Researcher: The target is a cyclic nucleotide-binding domain-containing protein from Actinomycetes: MAEILDSLDPQDAKRVLAAGTRLTLPQGWSPIGEGTPADKAYLILEGEVSVRRHGEEVARLGAGNVVGESAIVNHTLRSASVVSLTPLKVVHFTSEQLERLADDVPAFGEALRSAAAERIEG

The starting binder is a nanobody, numbered sequentially along its chain: QVQLVESGGGLVQPRGSLRLSCAASGFTSSIDAMSWYRQAPGKEREMVSTILALDGDKNYSDSVKGRFTISRDNAKNTVYLHMNSLKPEDTAVYYCNAYTASGSPWGQGTQVTVSS

Structure prediction before any mutation:
Amino acid sequence: MAEILDSLDPQDAKRVLAAGTRLTLPQGWSPIGEGTPADKAYLILEGEVSVRRHGEEVARLGAGNVVGESAIVNHTLRSASVVSLTPLKVVHFTSEQLERLADDVPAFGEALRSAAAERIEG
Amino acid sequence: QVQLVESGGGLVQPRGSLRLSCAASGFTSSIDAMSWYRQAPGKEREMVSTILALDGDKNYSDSVKGRFTISRDNAKNTVYLHMNSLKPEDTAVYYCNAYTASGSPWGQGTQVTVSS
Repeated sequence: MAEILDSLDPQDAKRVLAAGTRLTLPQGWSPIGEGTPADKAYLILEGEVSVRRHGEEVARLGAGNVVGESAIVNHTLRSASVVSLTPLKVVHFTSEQLERLADDVPAFGEALRSAAAERIEG
Repeated sequence: QVQLVESGGGLVQPRGSLRLSCAASGFTSSIDAMSWYRQAPGKEREMVSTILALDGDKNYSDSVKGRFTISRDNAKNTVYLHMNSLKPEDTAVYYCNAYTASGSPWGQGTQVTVSS
């Protein structure tokens, strides 16, 4: 998967990192549930997650990736669940924060839409 | 210095209820999430439920959904696990775990036994 933070210049990356809330999350926690409303997204700073559809792992994502953005960008219910494989450090965004940030930092908005397009299959 | 103290375990009959508490003290970093895990004899420790401090978002394992409820009292830095419709397979030591930027300590556990 694309590493969204690496696609941004340093100033844009700073704005993205500052726009949300840093959290530490447990291993085995499911920040994103399949079939649930799109209310938040997470940018992974450290750790790894499993992306699952119908209980089967379809991808693993690590640092620099955003999870939960697809349903927000597409205004749909979640198409997959996400389960942490390790403890995580993340930036948590509400859907409002993510949408505002996508407008305010166009490079980030484009990166999100590209990542969401790549992940819709499944 | 950093402590998580679980309480509220005990012996209960099937379909009974218990409320577990986990009180956190001595933390210098804010607690981002608090979890309940459980471990039955001879089995691996498994996550039961987690609650985020930021927005109160909650997760439950499939085996407890609809029967258990996690909640947090921010003023007391305490998390609760309300367990209803208990089954013999819920018998385990229940552990509290807190997640901070500096670490994720465990409590000592509280035994829950559901008689058959």

Modeller: All structures and binding outcomes here are computed, from models of the complex and assessments of their interfaces, rather than measured.

Researcher: What does L52Y, in the binder's CDR2, do?

Modeller: It brings a large predicted loss. L52 rests against the target's W29, whereas the tyrosine variant cannot be placed reliably on the target. The bulkier, rigid ring may not fit there, and the starting design stays.

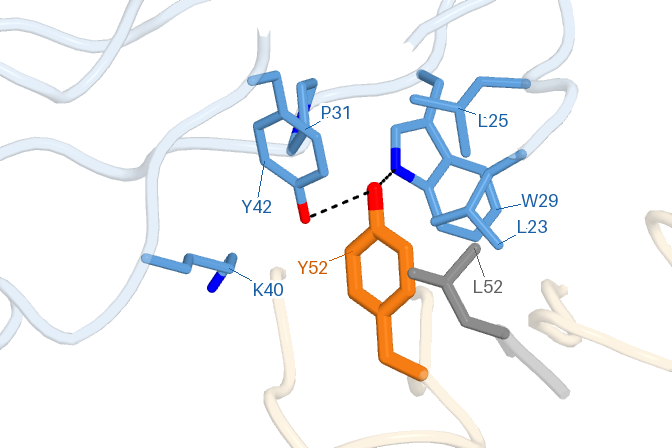
Close-up of L52Y near target L25, W29 and Y42, with the old side chain gray, the new one orange and target residues blue. Only one of the repeated predictions is pictured each time, with dashes for its possible hydrogen bonds; only those that persist from model to model count as bonds in the text.

Researcher: And L54I, in the same loop?

Modeller: That scores above the start and becomes the best design so far. Both side chains touch the target's T21, L23 and H92. Elsewhere, binder D55 gains a salt bridge to target K40, while binder Y37 loses its hydrogen bond to the target's Q27 backbone. Isoleucine branches closer to the main chain, which may settle the loop in a way that helps D55.

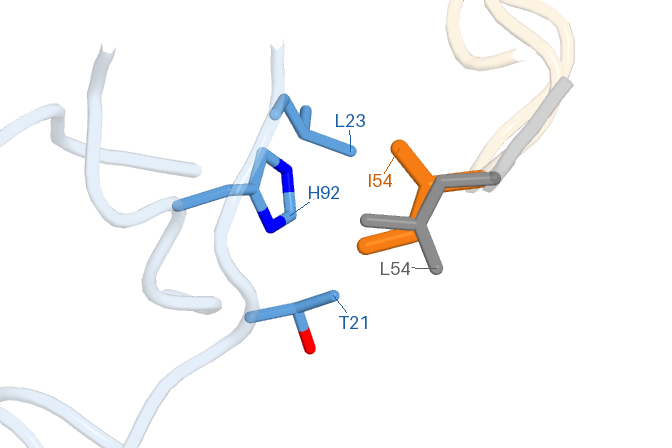
L54I with target T21, L23 and H92.

Researcher: What about D55Q next door?

Modeller: The calculation disfavors it. D55 pairs with target K40 and hydrogen-bonds to H92. Neutral glutamine cannot form that salt bridge, a plausible cause, though this variant has no dependable binding arrangement to inspect.

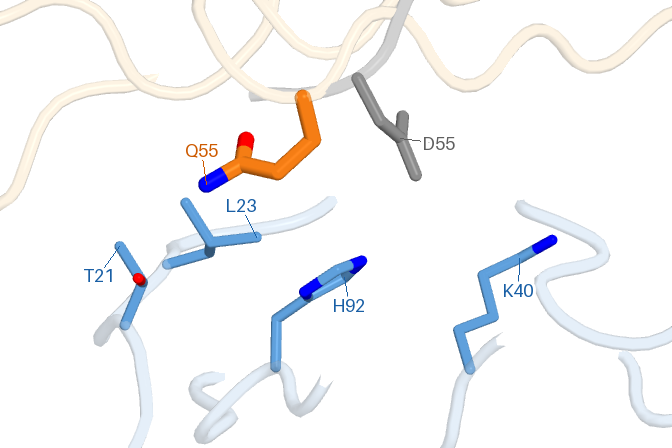
D55Q with target K40 and H92.

Researcher: How does D32G fare, in CDR1?

Modeller: It is a poorer predicted binder. D32 lies against target L23 and hydrogen-bonds to the T24 backbone. Glycine, with no side chain, only grazes T24, so the loop probably loses an anchor on that strand.

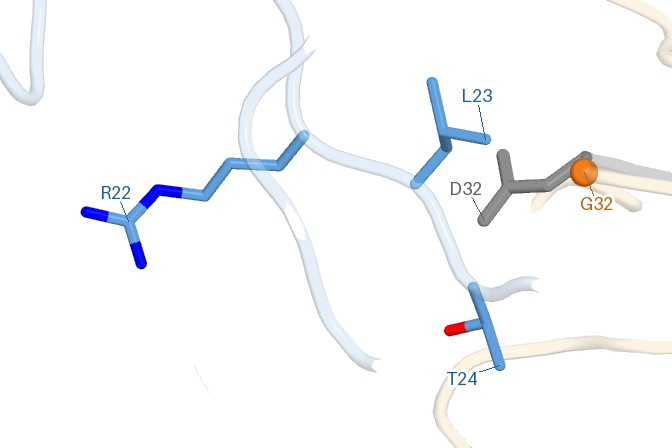
D32G with target R22, L23 and T24.

Researcher: Suppose L52Y is combined with Y99L in CDR3.

Modeller: The pair scores far below the best design so far. In that design, L52 meets target L25 and W29, and Y99 meets T24 and P26. The variant finds no convincing placement. L52Y already did this alone on the starting design, so the effect of Y99L remains unknown.

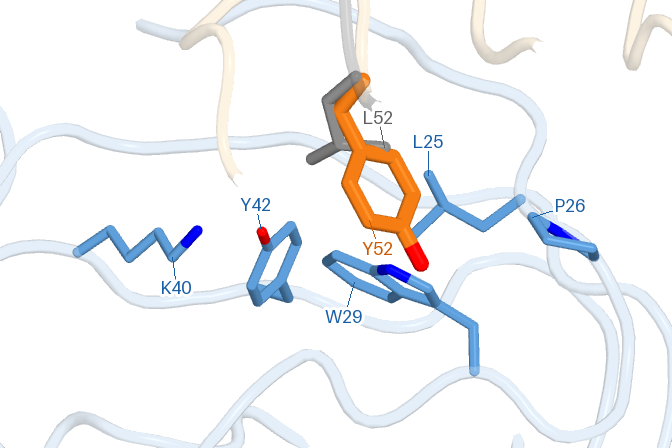
L52Y near target L25 and W29, with the variant overlaid on the earlier design's pose.

Researcher: What happens with A53M, in CDR2?

Modeller: There is a predicted gain, and M53 is carried forward. Neither alanine nor methionine keeps a lasting contact with the target, so the contacts do not explain it. An indirect effect on the loop's shape is possible.

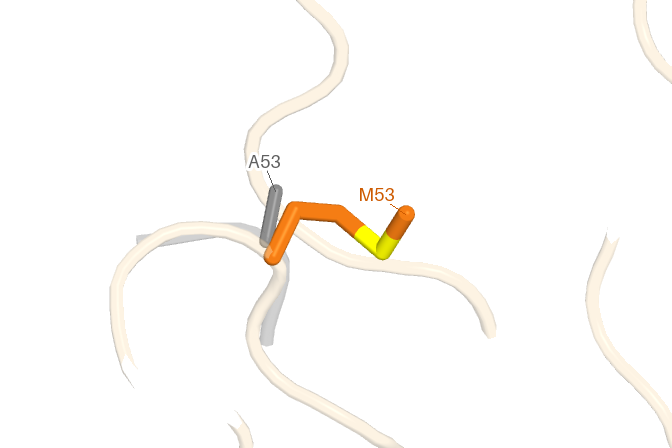
A53M, with no target residue near enough to draw.

Researcher: And D32S together with I54M?

Modeller: The calculation strongly disfavors them. S32 preserves the contact with target L23 and the hydrogen bond to the T24 backbone, and also leans on T24. I54 at this stage touches target T21 and H92, but methionine keeps only T21. Losing H92 could matter, though the two replacements cannot be judged separately.

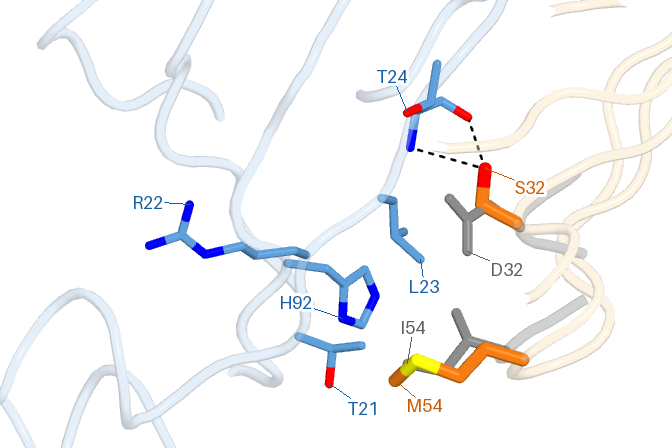
D32S and I54M with target T21, L23, T24 and H92.

Researcher: How about M34I in CDR1 with T50L in CDR2?

Modeller: This variant is a better predicted binder and takes over as the best design so far. Position 34 has no persistent target contact either way. L50 sits against target P26 and W29, as threonine did, while binder D57 loses its contact with W29. Leucine's larger nonpolar surface may suit those rings, but neither replacement can be credited alone.

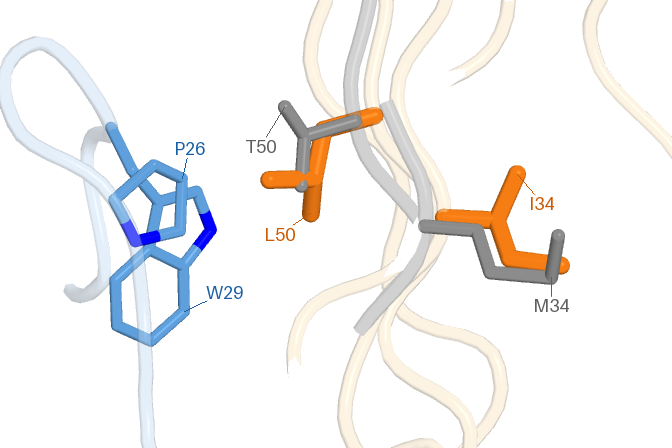
T50L and M34I with target P26 and W29.

Researcher: What does D55Q do in this new background?

Modeller: The predicted loss is large. Glutamine gives up the salt bridge to target K40 and the hydrogen bond to H92, merely resting against L23 and H92. The binder shifts: its M47 reaches target W29, but L52 leaves W29, and I54 leaves T21 and H92. This suggests that the aspartate helps position the whole loop.

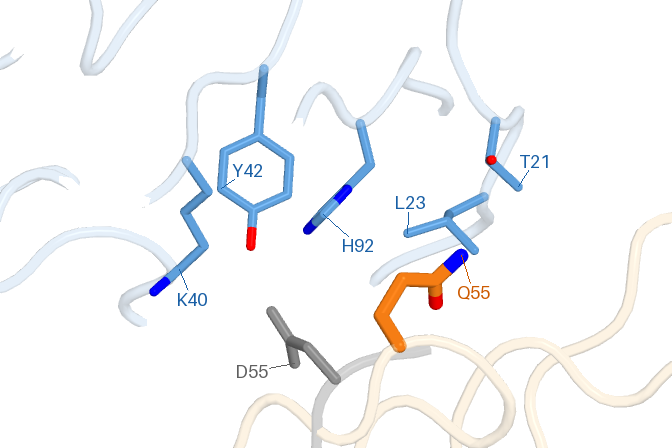
D55Q with target L23, K40 and H92.

Researcher: And L52F?

Modeller: It scores far below the best design so far. L52 now nestles among target L23, L25 and W29, while the phenylalanine variant yields no trustworthy arrangement. Phenylalanine lacks tyrosine's hydroxyl, so the ring's bulk or shape is the likely problem with both.

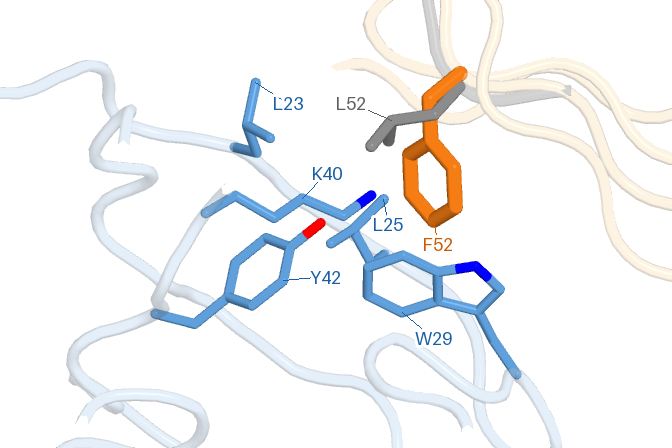
L52F near target L23, L25 and W29, with the variant overlaid on the earlier design's pose.

Researcher: What comes of D32E?

Modeller: A much poorer predicted binder. Glutamate keeps the charge, the contact with target L23 and the hydrogen bond to the T24 backbone. The contacts therefore offer no explanation, though the extra carbon may make that bond awkward to hold.

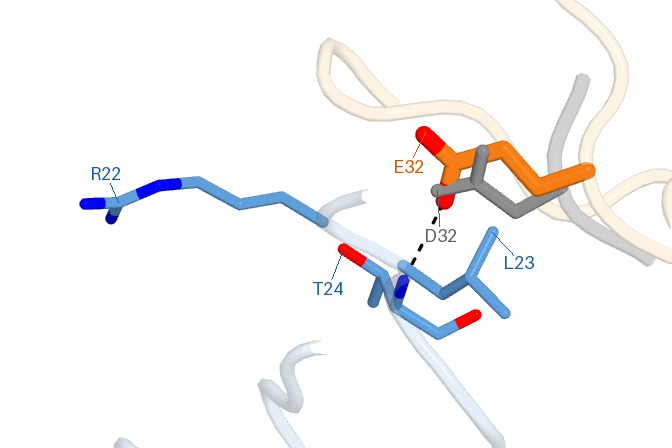
D32E with target R22, L23 and T24.

Researcher: Take S35R in CDR1 along with L50A.

Modeller: Together they give a large predicted loss. R35 presses on target P26, which serine only brushed, and binder D32 adds packing and a hydrogen bond with target T24. However, A50 retains only W29, and binder M47 also loses P26. Arginine may be a poor substitute for nonpolar cover over the proline, but either replacement could be responsible.

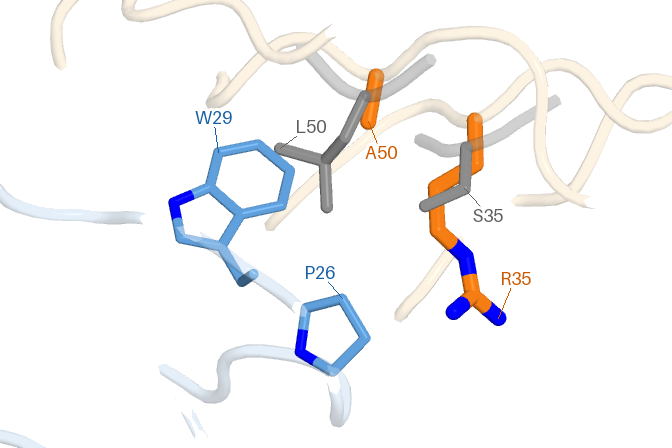
L50A and S35R with target P26 and W29.

Researcher: And D32N with S35V?

Modeller: That combination is disfavored by the calculation. N32 keeps aspartate's contacts with target L23 and the T24 backbone, and V35, like serine, hardly reaches P26. The contacts do not reveal whether the lost charge, the valine or both are to blame.

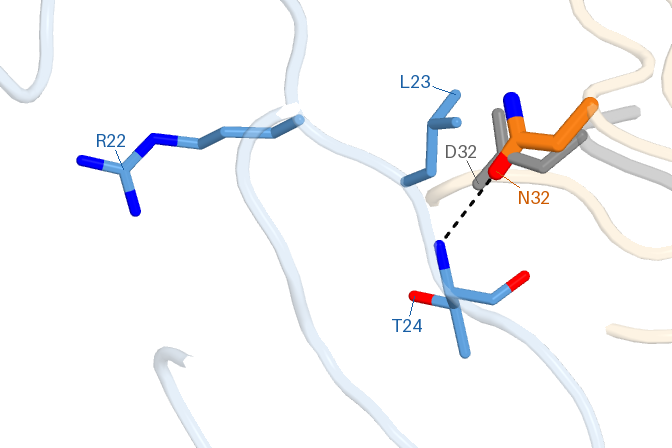
D32N with target R22, L23 and T24.

Researcher: What if I54L restores the original residue?

Modeller: It scores below the best design so far, so isoleucine stays. Leucine touches target L23 as well as the T21 and H92 that isoleucine reaches. Isoleucine is now favored in two backgrounds, which suggests that shape matters more here than an additional contact.

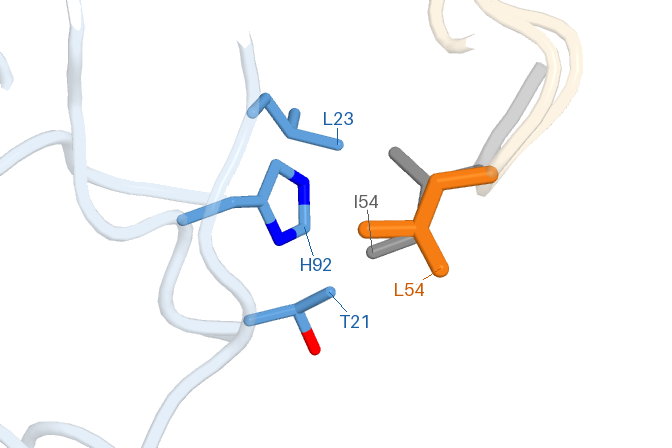
I54L with target T21, L23 and H92.

Researcher: How does A33I, in CDR1, turn out?

Modeller: It is heavily disfavored by the calculation. Alanine just skims target L25, whereas isoleucine lies against P26. The larger, branched side chain may crowd a spot where the loop needs to approach closely.

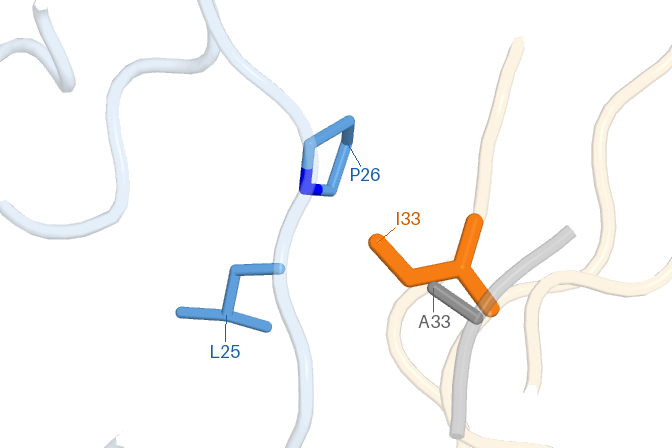
A33I with target L25 and P26.

Researcher: And L50M?

Modeller: That is a predicted loss. Methionine still meets target P26 and W29, but binder M47 loses its contact with P26. A flexible, unbranched chain may organize this nonpolar patch less well than leucine.

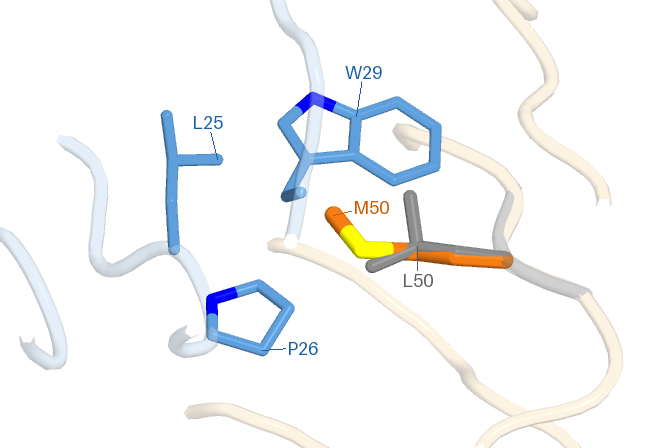
L50M with target L25, P26 and W29.

Researcher: What about D55Y?

Modeller: The variant is a far poorer predicted binder. Tyrosine hydrogen-bonds to target T21 and lies against T21, H92 and T94, but aspartate's bonds to K40 and H92 are gone. Binder D57 picks up packing on K40 and a hydrogen bond to H92, and M47 reaches W29, while I54 loses T21 and H92. The new contacts apparently cannot make up for the missing charge and displaced isoleucine.

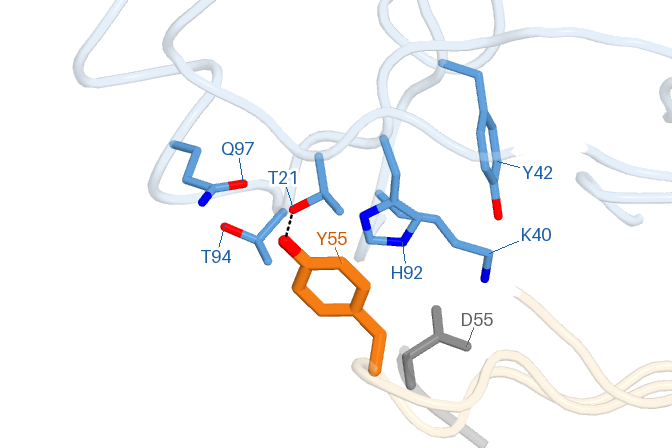
D55Y with target T21, K40, H92 and T94.

Researcher: And L50Y?

Modeller: It scores far below the best design so far. Tyrosine keeps target W29 and hydrogen-bonds to the S30 backbone, but loses P26, and binder N59 no longer packs against S30. The long ring seems to trade cover of the proline for a polar contact that intrudes on N59.

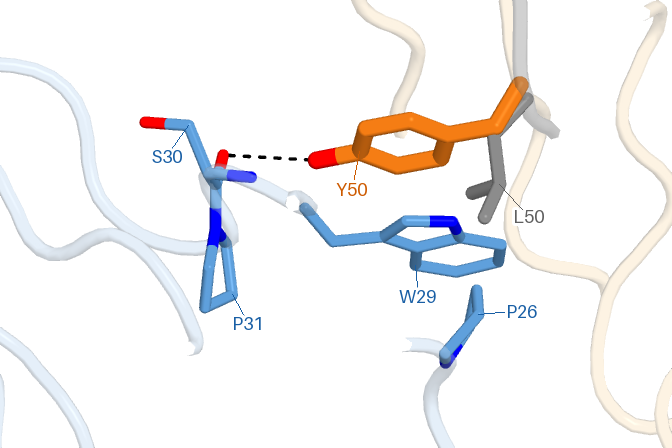
L50Y with target P26, W29 and S30.

Researcher: Which design is best overall?

Modeller: The one carrying M34I, T50L, A53M and L54I. It is a far better predicted binder than the start, although confidence in its modelled interface is moderate.

Its sequence is: QVQLVESGGGLVQPRGSLRLSCAASGFTSSIDAISWYRQAPGKEREMVSLILMIDGDKNYSDSVKGRFTISRDNAKNTVYLHMNSLKPEDTAVYYCNAYTASGSPWGQGTQVTVSS

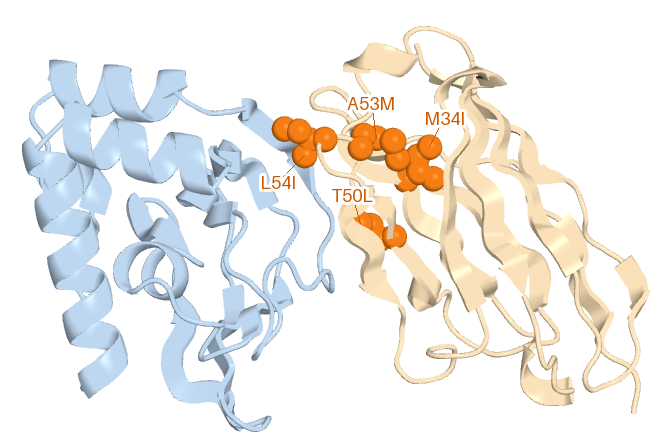
The final complex, with the target pale blue, the binder pale orange and side chains that differ from the start as orange spheres.

Researcher: What does this target want from a binder?

Modeller: The predictions favor medium-sized aliphatic side chains, mostly from CDR2, over the target's strands and adjoining loop. Binder L50 covers target P26 and W29, L52 fits among L23, L25 and W29, and I54 meets T21 and H92.

They also favor short acidic side chains at two anchors: binder D55 for target K40 and H92, and D32 beside L23 and the T24 backbone. Binder D57 adds a salt bridge to K40, N59 holds W29 and S30, M47 touches P26, and Y99 covers L25 and P26, though none of these supporting positions is tested alone. M53 is favored and I34 accompanies a predicted gain, both without steady target contact.

The predictions argue against aromatic rings at binder positions 50, 52 and 55, removing the charge at 55, glycine or glutamate at 32, and added bulk at 33. Here an extra contact often comes with a predicted loss, especially when it displaces a neighbor.